The target was an RNase H type-1 domain-containing protein from Brassica.

Target sequence: MIPPQVQASNNDVNQVLSLGNICLLDGSWTASDRFSGCGWVWMDNREDIQLMGTRNFTRCESALHSEVEALRWAMENMLQHSSCQSFGTDCKELIAMINESQEWPRFATELEKIETLQICFPDFKITHVPRMRNQLPGFFS

Starting minibinder sequence: QNKEEIVEAIDEFLEDASELLKKGEYGAIIFKLSDLHDFLIENFDYPFEIVMKIKDNPVILRITIIE

Structure prediction before any mutation:
């Protein structure tokens, strides 16, 4: 029988990899589409899906613009419908934009909207989620 | 015209999703929503959003035209 000696030490790793109580988000864009899109899925602490949204809108300038709009819209919905303050994205540039907004002047207007929303999220967190673990919102975007 | 087809698709989704929720088949609900979304994209000329609450039965769907 394998001794249970490491279960407690592995909890930190499991919590870092956990997707519970998180809103996963994704943006979509193709040059040929009339619309850009975005989607999000809120999963509770048990990783059960509680709420999801999909939205299309007039085509954005770029894929990054659709990722930023996905976050803005996800945050708006979490404020209205959830206590969730954690967001997951497979877009590392989006995380960089949140952390270093002055380095992204082309997105200043969009990032100001997000910064305004962040005031309402005292425990706001945005985390990179590998693409293989972020497939649910992609079905809608 | 297309409005009758849209109403039928939404009604069919709601019936199917509510039955699937009773069975706890959340993945199947997600696939059905994706099918509805694809159908609506082809049949609306306006941007729209869908917000779906799954937790409770029946499933609640809100579709809003964006301008």
């Amino acid at each position: 029988m394998i001794p249970p000696q490491v279960q407690a030490s592995n909890n930190d790793v499991n919590q870092v990899l956990s997707l519970g109580n998180i809103c996963l988000l994704d943006g979509s864009w193709t040059a040929s589409d009339r619309f850009s899109g975005c989607g999000w899925v809120w999963m509770d602490n048990r990783e059960d899906i509680q709420l999801m949204g999909t939205r299309n809108f007039t085509r954005c300038e770029s894929a990054l613009h659709s990722e930023v709009e996905a976050l803005r819209w996800a945050m708006e919905n979490m404020l209205q419908h959830s206590s969730c303050q954690s967001f997951g994205t497979d877009c590392k540039e989006l995380i960089a934009m949140i952390n270093e907004s002055q380095e992204w002047p082309r997105f200043a207007t969009e990032l100001e909207k997000i910064e305004t929303l962040q005031i309402c999220f005292p425990d706001f967190k945005i985390t990179h989620v590998p693409r293989m673990r972020n497939q649910l919102p992609g079905f809608f975007s | 015209q297309n409005k009758e087809e849209i109403v039928e698709a939404i009604d069919e989704f709601l019936e199917d999703a509510s039955e699937l929720l009773k069975k706890g088949e959340y993945g199947a609900i997600i696939f059905k929503l994706s099918d509805l979304h694809d159908f609506l994209i082809e049949n609306f000329d306006y941007p729209f959003e869908i917000v779906m609450k799954i937790k409770d039965n029946p499933v609640i769907l809100r579709i809003t035209i964006i301008e």

Nothing was measured in the laboratory, and every structure and outcome described here was computed.

The paired changes L33F and H37F, compared with the starting design, were predicted to enhance affinity for the target. Both lay in the binder's second helix. L33 had touched target M52 and F140, whereas F33 touched M52 and T54. Binder F37 kept the histidine's contact with target T54 and also reached W29. Binder I30 and F31 lost contacts near the target's C-terminus. Added nonpolar surface around target T54 may have outweighed these losses, though neither change could be credited alone. This mutant became the parent.

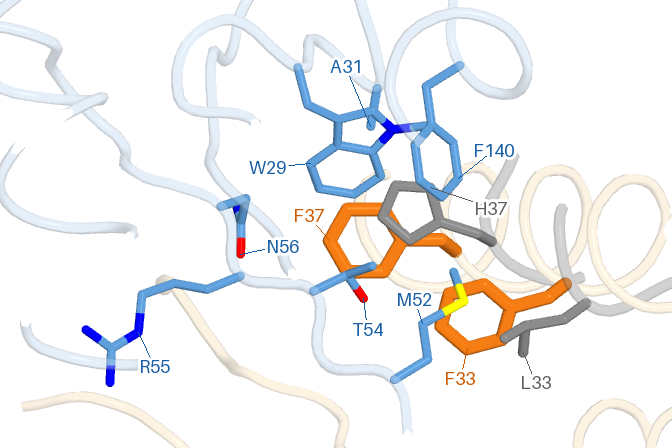
L33F and H37F near target W29, M52, T54 and F140, with old side chains in gray, new ones in orange and target residues in blue. The close-ups each come from a single predicted structure, whose polar contacts are dashed; some don't hold up in repeat predictions, and the text doesn't count them.

The E49K mutant was predicted to be a much weaker binder than the parent. In the binder's first strand, E49 had rested against target R55 and W73 and formed a salt bridge with the arginine. Lysine reversed the charge, and no reliable bound arrangement emerged, plausibly because it was repelled by R55.

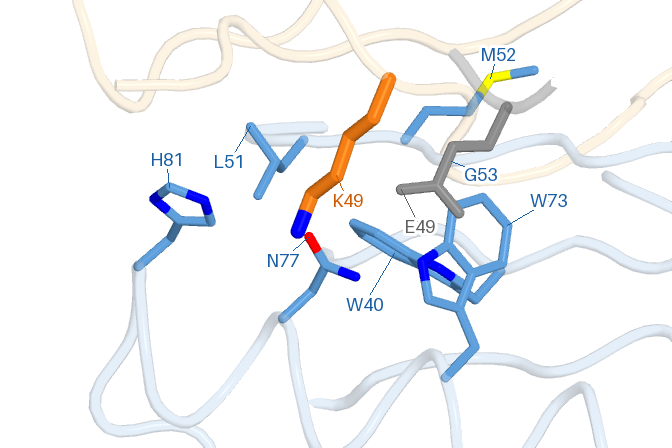
E49K overlaid on the parent's pose, with target W40, L51, W73 and N77.

For F33Y with M52S, the computed verdict was strongly detrimental. Binder F33 had contacted target M52 and T54, while the binder's own M52 had met target M52 through both backbone hydrogen bonding and its side chain. The mutant could not be placed with confidence. Both changes brought hydroxyl groups to a largely nonpolar patch, and either could have been responsible.

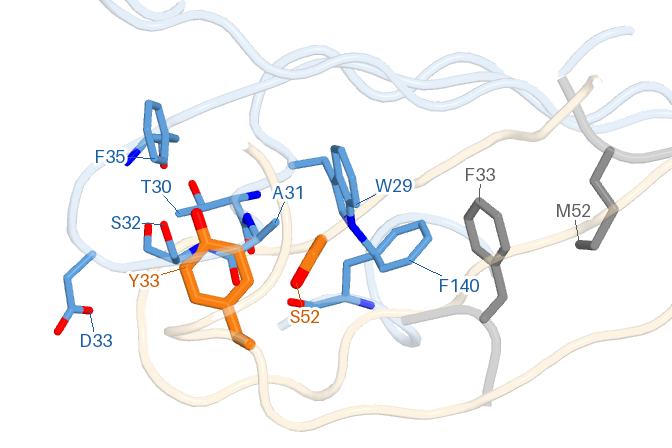
F33Y and M52S overlaid on the parent's pose, with target W29, F35 and F140.

Introduced together, P47A and F48Y were a large predicted setback for binding. In the binder's first strand, P47 had lain against target F57 and T58, and F48 had touched target N56 and hydrogen-bonded to it through the backbone. The mutant's position on the target was uncertain. Tyrosine could in principle make the same backbone bonds, so the old contacts gave no clear explanation.

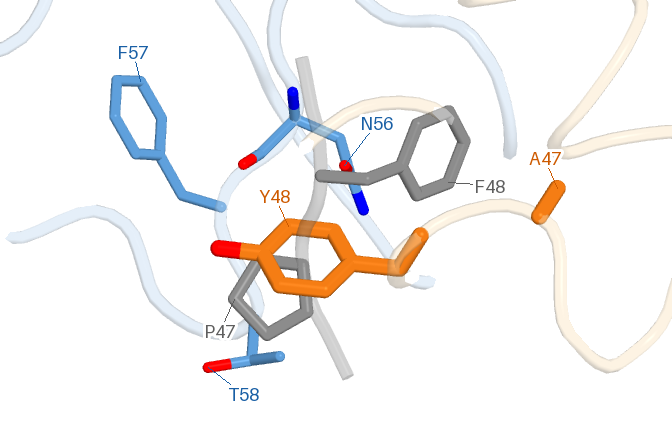
P47A and F48Y overlaid on the parent's pose, with target N56, F57 and T58.

V51K was predicted to reduce affinity relative to the parent. The binder's valine had nestled against target W40 and L51. Lysine left these for target W73 and a hydrogen bond to N77, while binder I41 gained a contact with target W29. The new interactions apparently did not make up for removing a compact, strand-favoring side chain from a hydrophobic site.

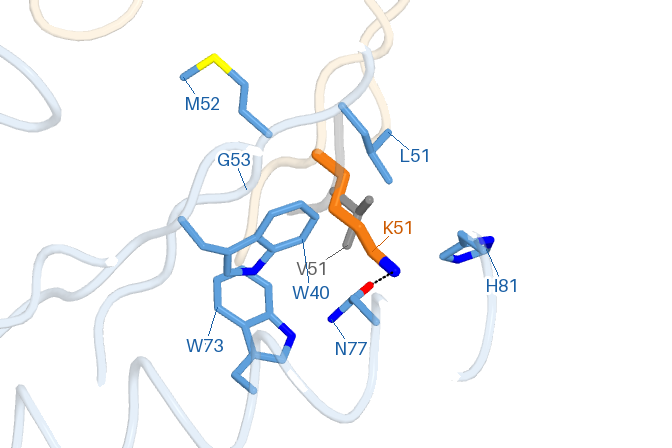
V51K among target W40, L51, W73 and N77.

The mutant carrying F37D and K53E was expected to bind far more weakly than the parent. Binder F37 had covered target W29 and T54, and binder K53 had leaned on target L51. No dependable model of the complex resulted. Exchanging an aromatic ring for a carboxylate probably suited the first site poorly, but the charge reversal at position 53 may also have contributed.

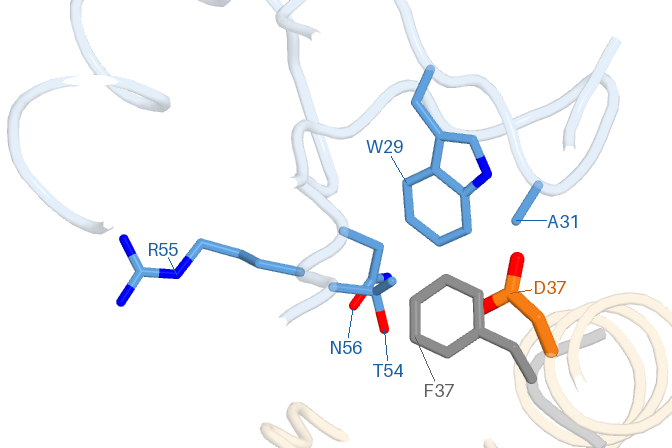
F37D overlaid on the parent's pose, with target W29, T54, R55 and N56.

The computed verdict on M52L was that it was inconsequential. Like the binder's methionine, leucine kept both the backbone pairing and the side-chain contact with target M52, suggesting that another hydrophobic residue of similar size could serve. Binder I30, I50 and V51 picked up contacts with target I49, T54 and W73, respectively, without evident benefit. The parent was kept.

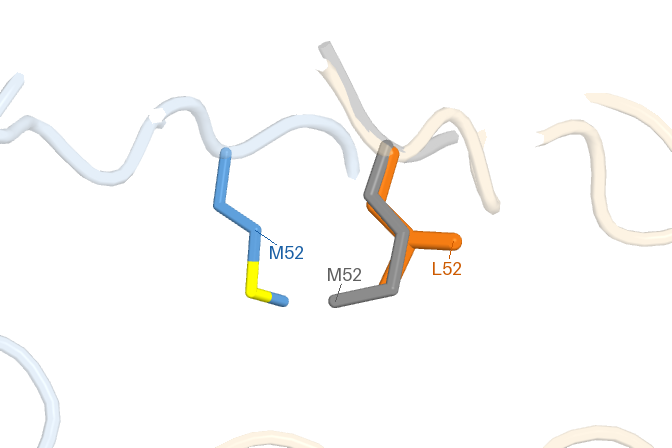
The binder's M52L change beside target M52.

Introduced into the parent, F31Y was predicted to be neutral for binding. Neither phenylalanine nor tyrosine at this position in the binder's second helix made steady contact with the target, so the added hydroxyl presumably had little to affect. The change was not carried forward.

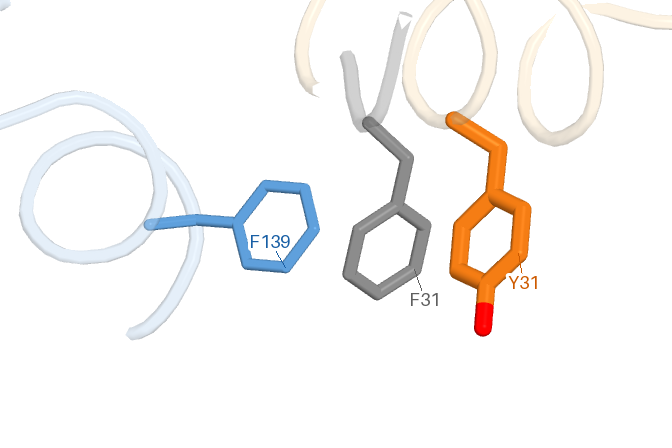
F31Y with target F139.

I50K with V51Y was predicted to reduce affinity sharply. Binder I50 had paired with the backbone of target T54, and binder V51 had contacted target W40 and L51. The mutant had no well-defined placement. A charge in the middle of the pairing strand or a bulky ring in the valine's site could each have disturbed the fit, and their effects could not be separated.

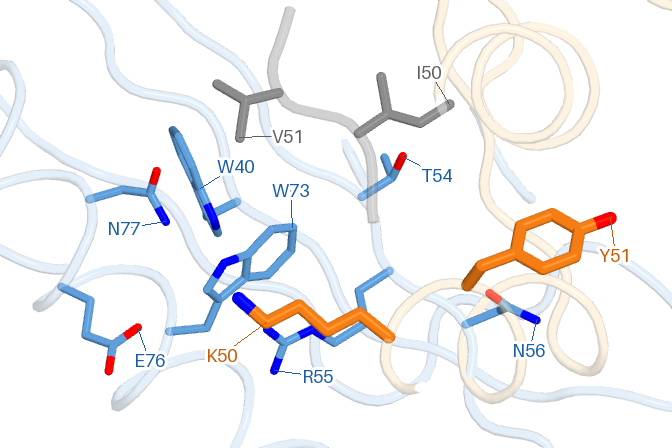
I50K and V51Y overlaid on the parent's pose, with target W40, T54, W73 and N77.

The P47E mutant was predicted to be a stronger binder than the parent. Glutamate retained the proline's contacts with target F57 and T58, and added hydrogen bonds to T58, including its backbone, and a salt bridge with target R55. Binder E49 lost its own bridge to that arginine, while binder I41 gained a contact with target W29. The gain probably came from a carboxylate engaging polar groups that proline could not. This mutant, which retained L33F and H37F, became the parent.

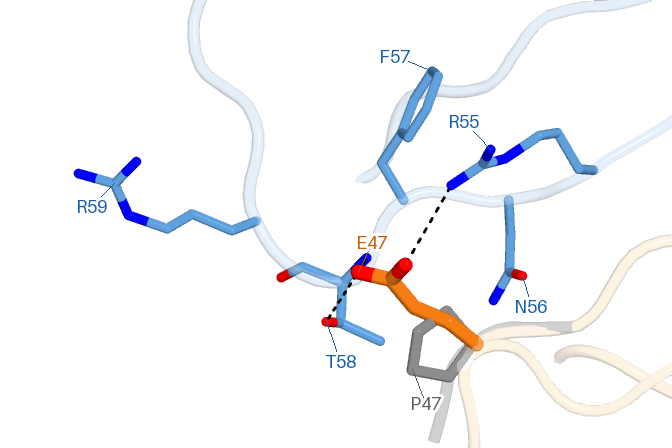
P47E beside target R55, F57, T58 and R59.

For E49Y with I66E, the computed verdict was strongly detrimental. Binder Y49 still touched target R55 and W73 but lacked the glutamate's hydrogen bond to W73. In the binder's second strand, E66 replaced the isoleucine's contact with target R55 by a salt bridge. Meanwhile, binder F37 and I41 both lost target W29, and I41 also lost F35. The new ion pair evidently did not compensate for the disturbance, whichever change caused it.

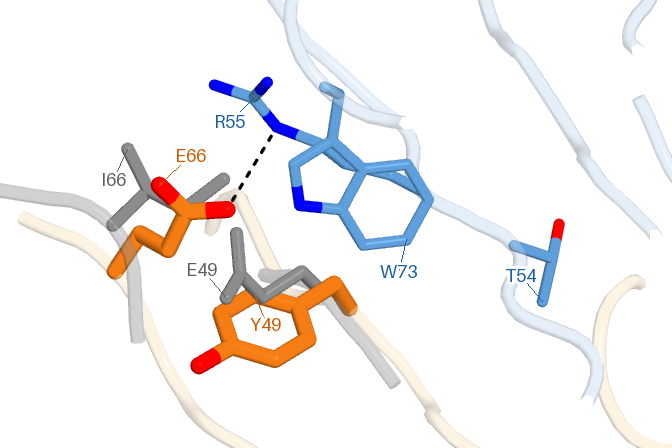
E49Y and I66E with target T54, R55 and W73.

Introduced together, Y46F and F48Y were expected to set binding back severely. Binder Y46, in the loop before the first strand, had only grazed target N56, whereas binder F48 had been hydrogen-bonded to it. No trustworthy pose was obtained. F48Y had now appeared in two much poorer mutants, which cast suspicion on its hydroxyl, although it was never tested alone.

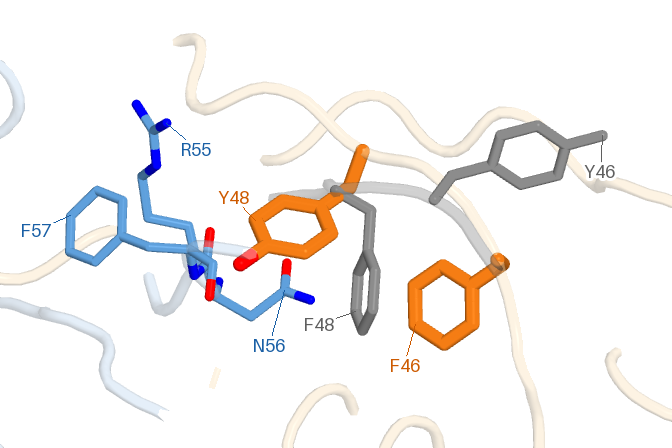
Y46F and F48Y overlaid on the parent's pose, with target R55, N56 and F57.

I41Q, compared with the parent, was predicted to reduce affinity greatly. From the binder's second helix, I41 had contacted target W29, F35 and N56. With glutamine, the complex could not be modelled confidently. Since this was a single change, it suggested that the position needed a nonpolar side chain, whether to face the target's aromatic rings or to support the binder's own fold.

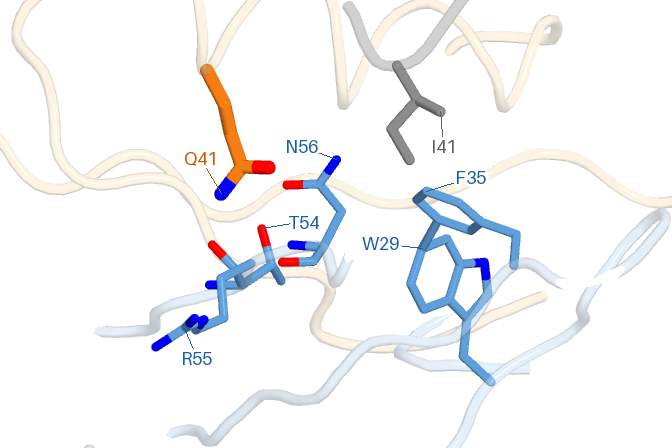
I41Q overlaid on the parent's pose, with target W29, F35 and N56.

The F37A mutant was modelled as a weaker binder than the parent. The binder's phenylalanine had spanned target W29, T54, R55 and N56, but alanine only brushed T54. Binder I41 also lost target W29, and new contacts of binder S34 with target F139 and binder I50 with target T54 did not offset this. Tested alone, the change indicated that the ring's broad coverage was useful.

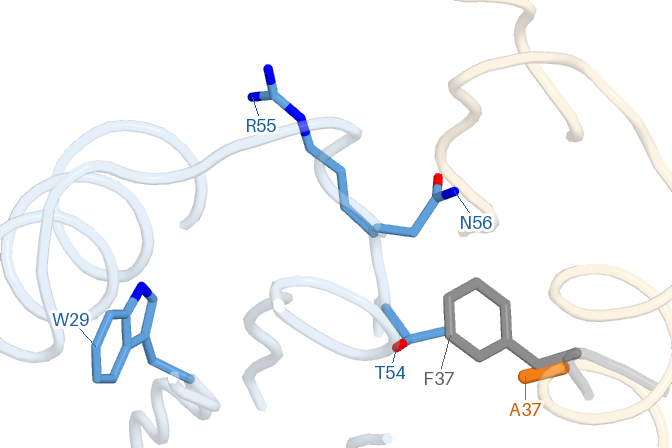
F37A facing target W29, T54, R55 and N56.

For F37L with E49W, the computed verdict was heavily detrimental. The changes removed the ring that lay across target W29 and T54 to N56, along with the glutamate that hydrogen-bonded to target W73. The mutant found no convincing position on the target. Leucine may have covered too little surface, or tryptophan may have crowded target R55 and W73.

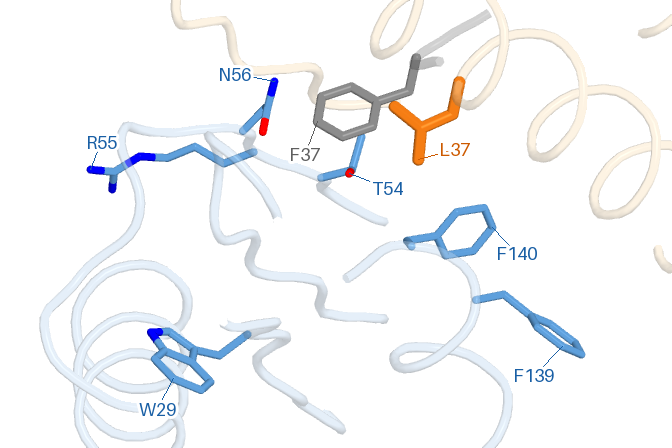
F37L overlaid on the parent's pose, with target W29, T54, R55 and N56.

Introduced into the parent, I50L was a predicted improvement for binding. The binder's leucine made the same backbone pairing with target T54 as isoleucine had. Binder V51 gained a contact with target W73, while binder F37 and I41 lost theirs with target W29. These contacts did not readily explain the gain, though the different branching may have let the strand settle more favorably. This mutant became the parent.

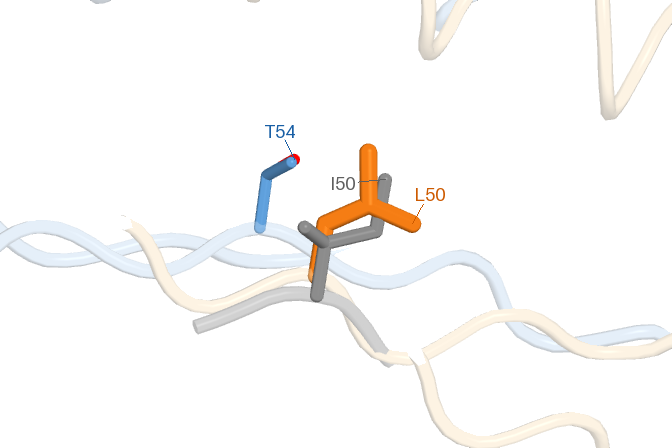
I50L beside target T54.

E49K, tested in this new parent, was predicted to reduce affinity sharply. Binder E49 was once more salt-bridged to target R55 and in contact with W73, and lysine again left the bound arrangement unresolved. The same result in two backgrounds supported the inference that positive charge was unwelcome here.

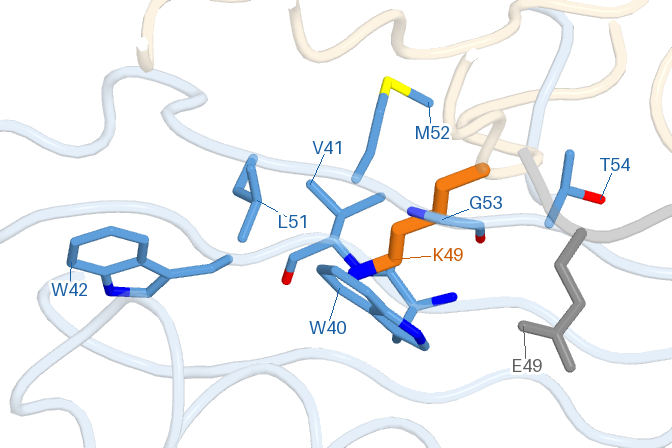
E49K overlaid on the parent's pose, with target W40, L51, M52 and T54.

The E49S mutant was predicted to bind about as well as the parent. Serine still touched target R55 and W73 without forming a salt bridge, and binder I66 gained a contact with R55. The bridge from position 49 thus seemed dispensable, perhaps because binder E47 also engaged that arginine. Lysine had more likely done harm through its own charge or length than through loss of the acid. The parent was retained.

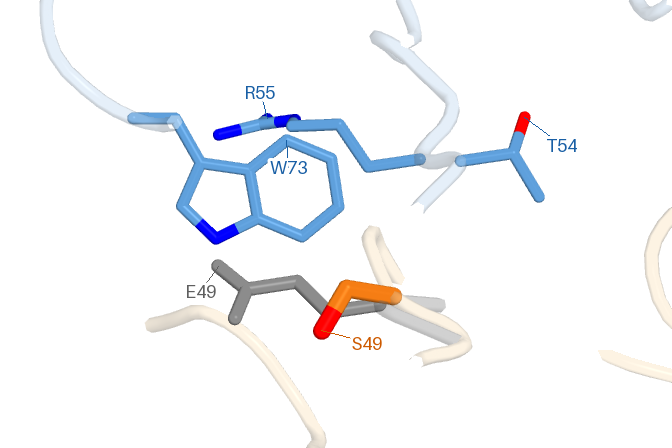
E49S with target T54, R55 and W73.

For F37L with L50S, the computed verdict was strongly detrimental. Binder L37 kept only target T54 from the phenylalanine's contacts with T54, R55 and N56. Binder S50 preserved the backbone pairing with target T54 and added a hydrogen bond to its backbone. However, the binder shifted, losing the salt bridge from its E47 to target R55 and the hydrogen bond from its R62 to target N77. Reduced hydrophobic bulk at either position could have loosened the fit.

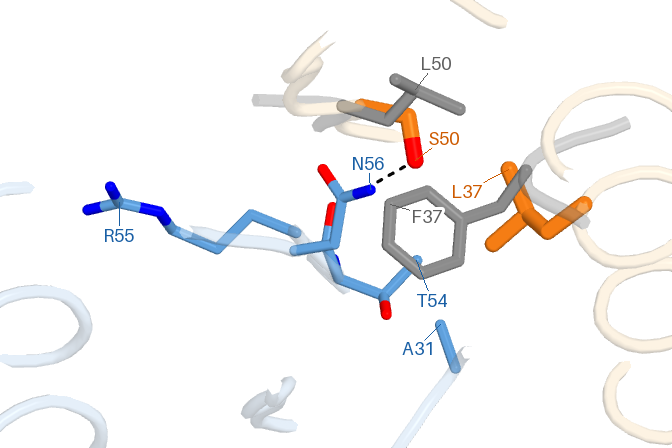
F37L and L50S with target T54, R55 and N56.

The best design overall carried L33F, H37F, P47E and I50L. It was predicted to bind far better than the starting design, and its interface was modelled with confidence.

Final sequence: QNKEEIVEAIDEFLEDASELLKKGEYGAIIFKFSDLFDFLIENFDYEFELVMKIKDNPVILRITIIE

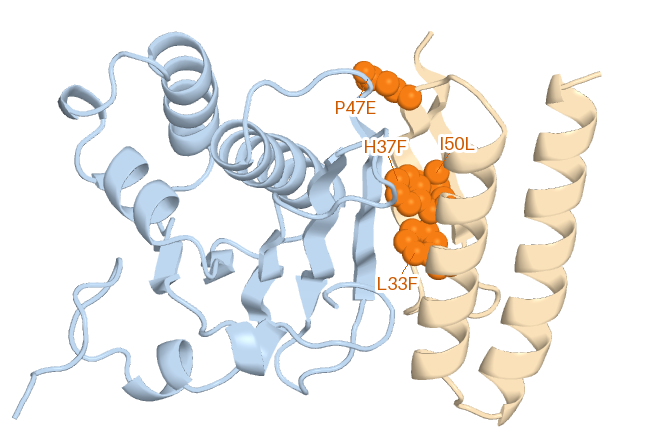
The whole final complex, with the target in pale blue, the binder in pale orange and the side chains that differ from the start as orange spheres.

Taken together, the predictions favored a binder that paired a strand with the target's backbone, using binder positions 48, 50, 52 and 54 against target N56, T54, M52 and Q50. Along this strand they favored leucine at 50, a compact hydrophobic residue such as valine at 51 against target W40, L51 and W73, and methionine or leucine at 52. Glutamate was preferred at binder position 47, where it could reach target R55 and T58, while position 49 accepted glutamate or serine. From the binder's helix, the predictions favored phenylalanine at 37 over target T54 to N56, and isoleucine at 41. F33 contacted target M52 and T54, although its benefit was never isolated, and position 31 tolerated either phenylalanine or tyrosine.

The clearest changes to avoid in the binder, by prediction, were lysine at 49 or 51, glutamine at 41 and alanine at 37. Tyrosine at 48, large aromatic residues at 49, leucine or aspartate at 37, and polar residues at 50 or 52 were suspect, but were seen only alongside other changes. An added hydrogen bond or salt bridge did not ensure better predicted binding when hydrophobic contacts were given up with it.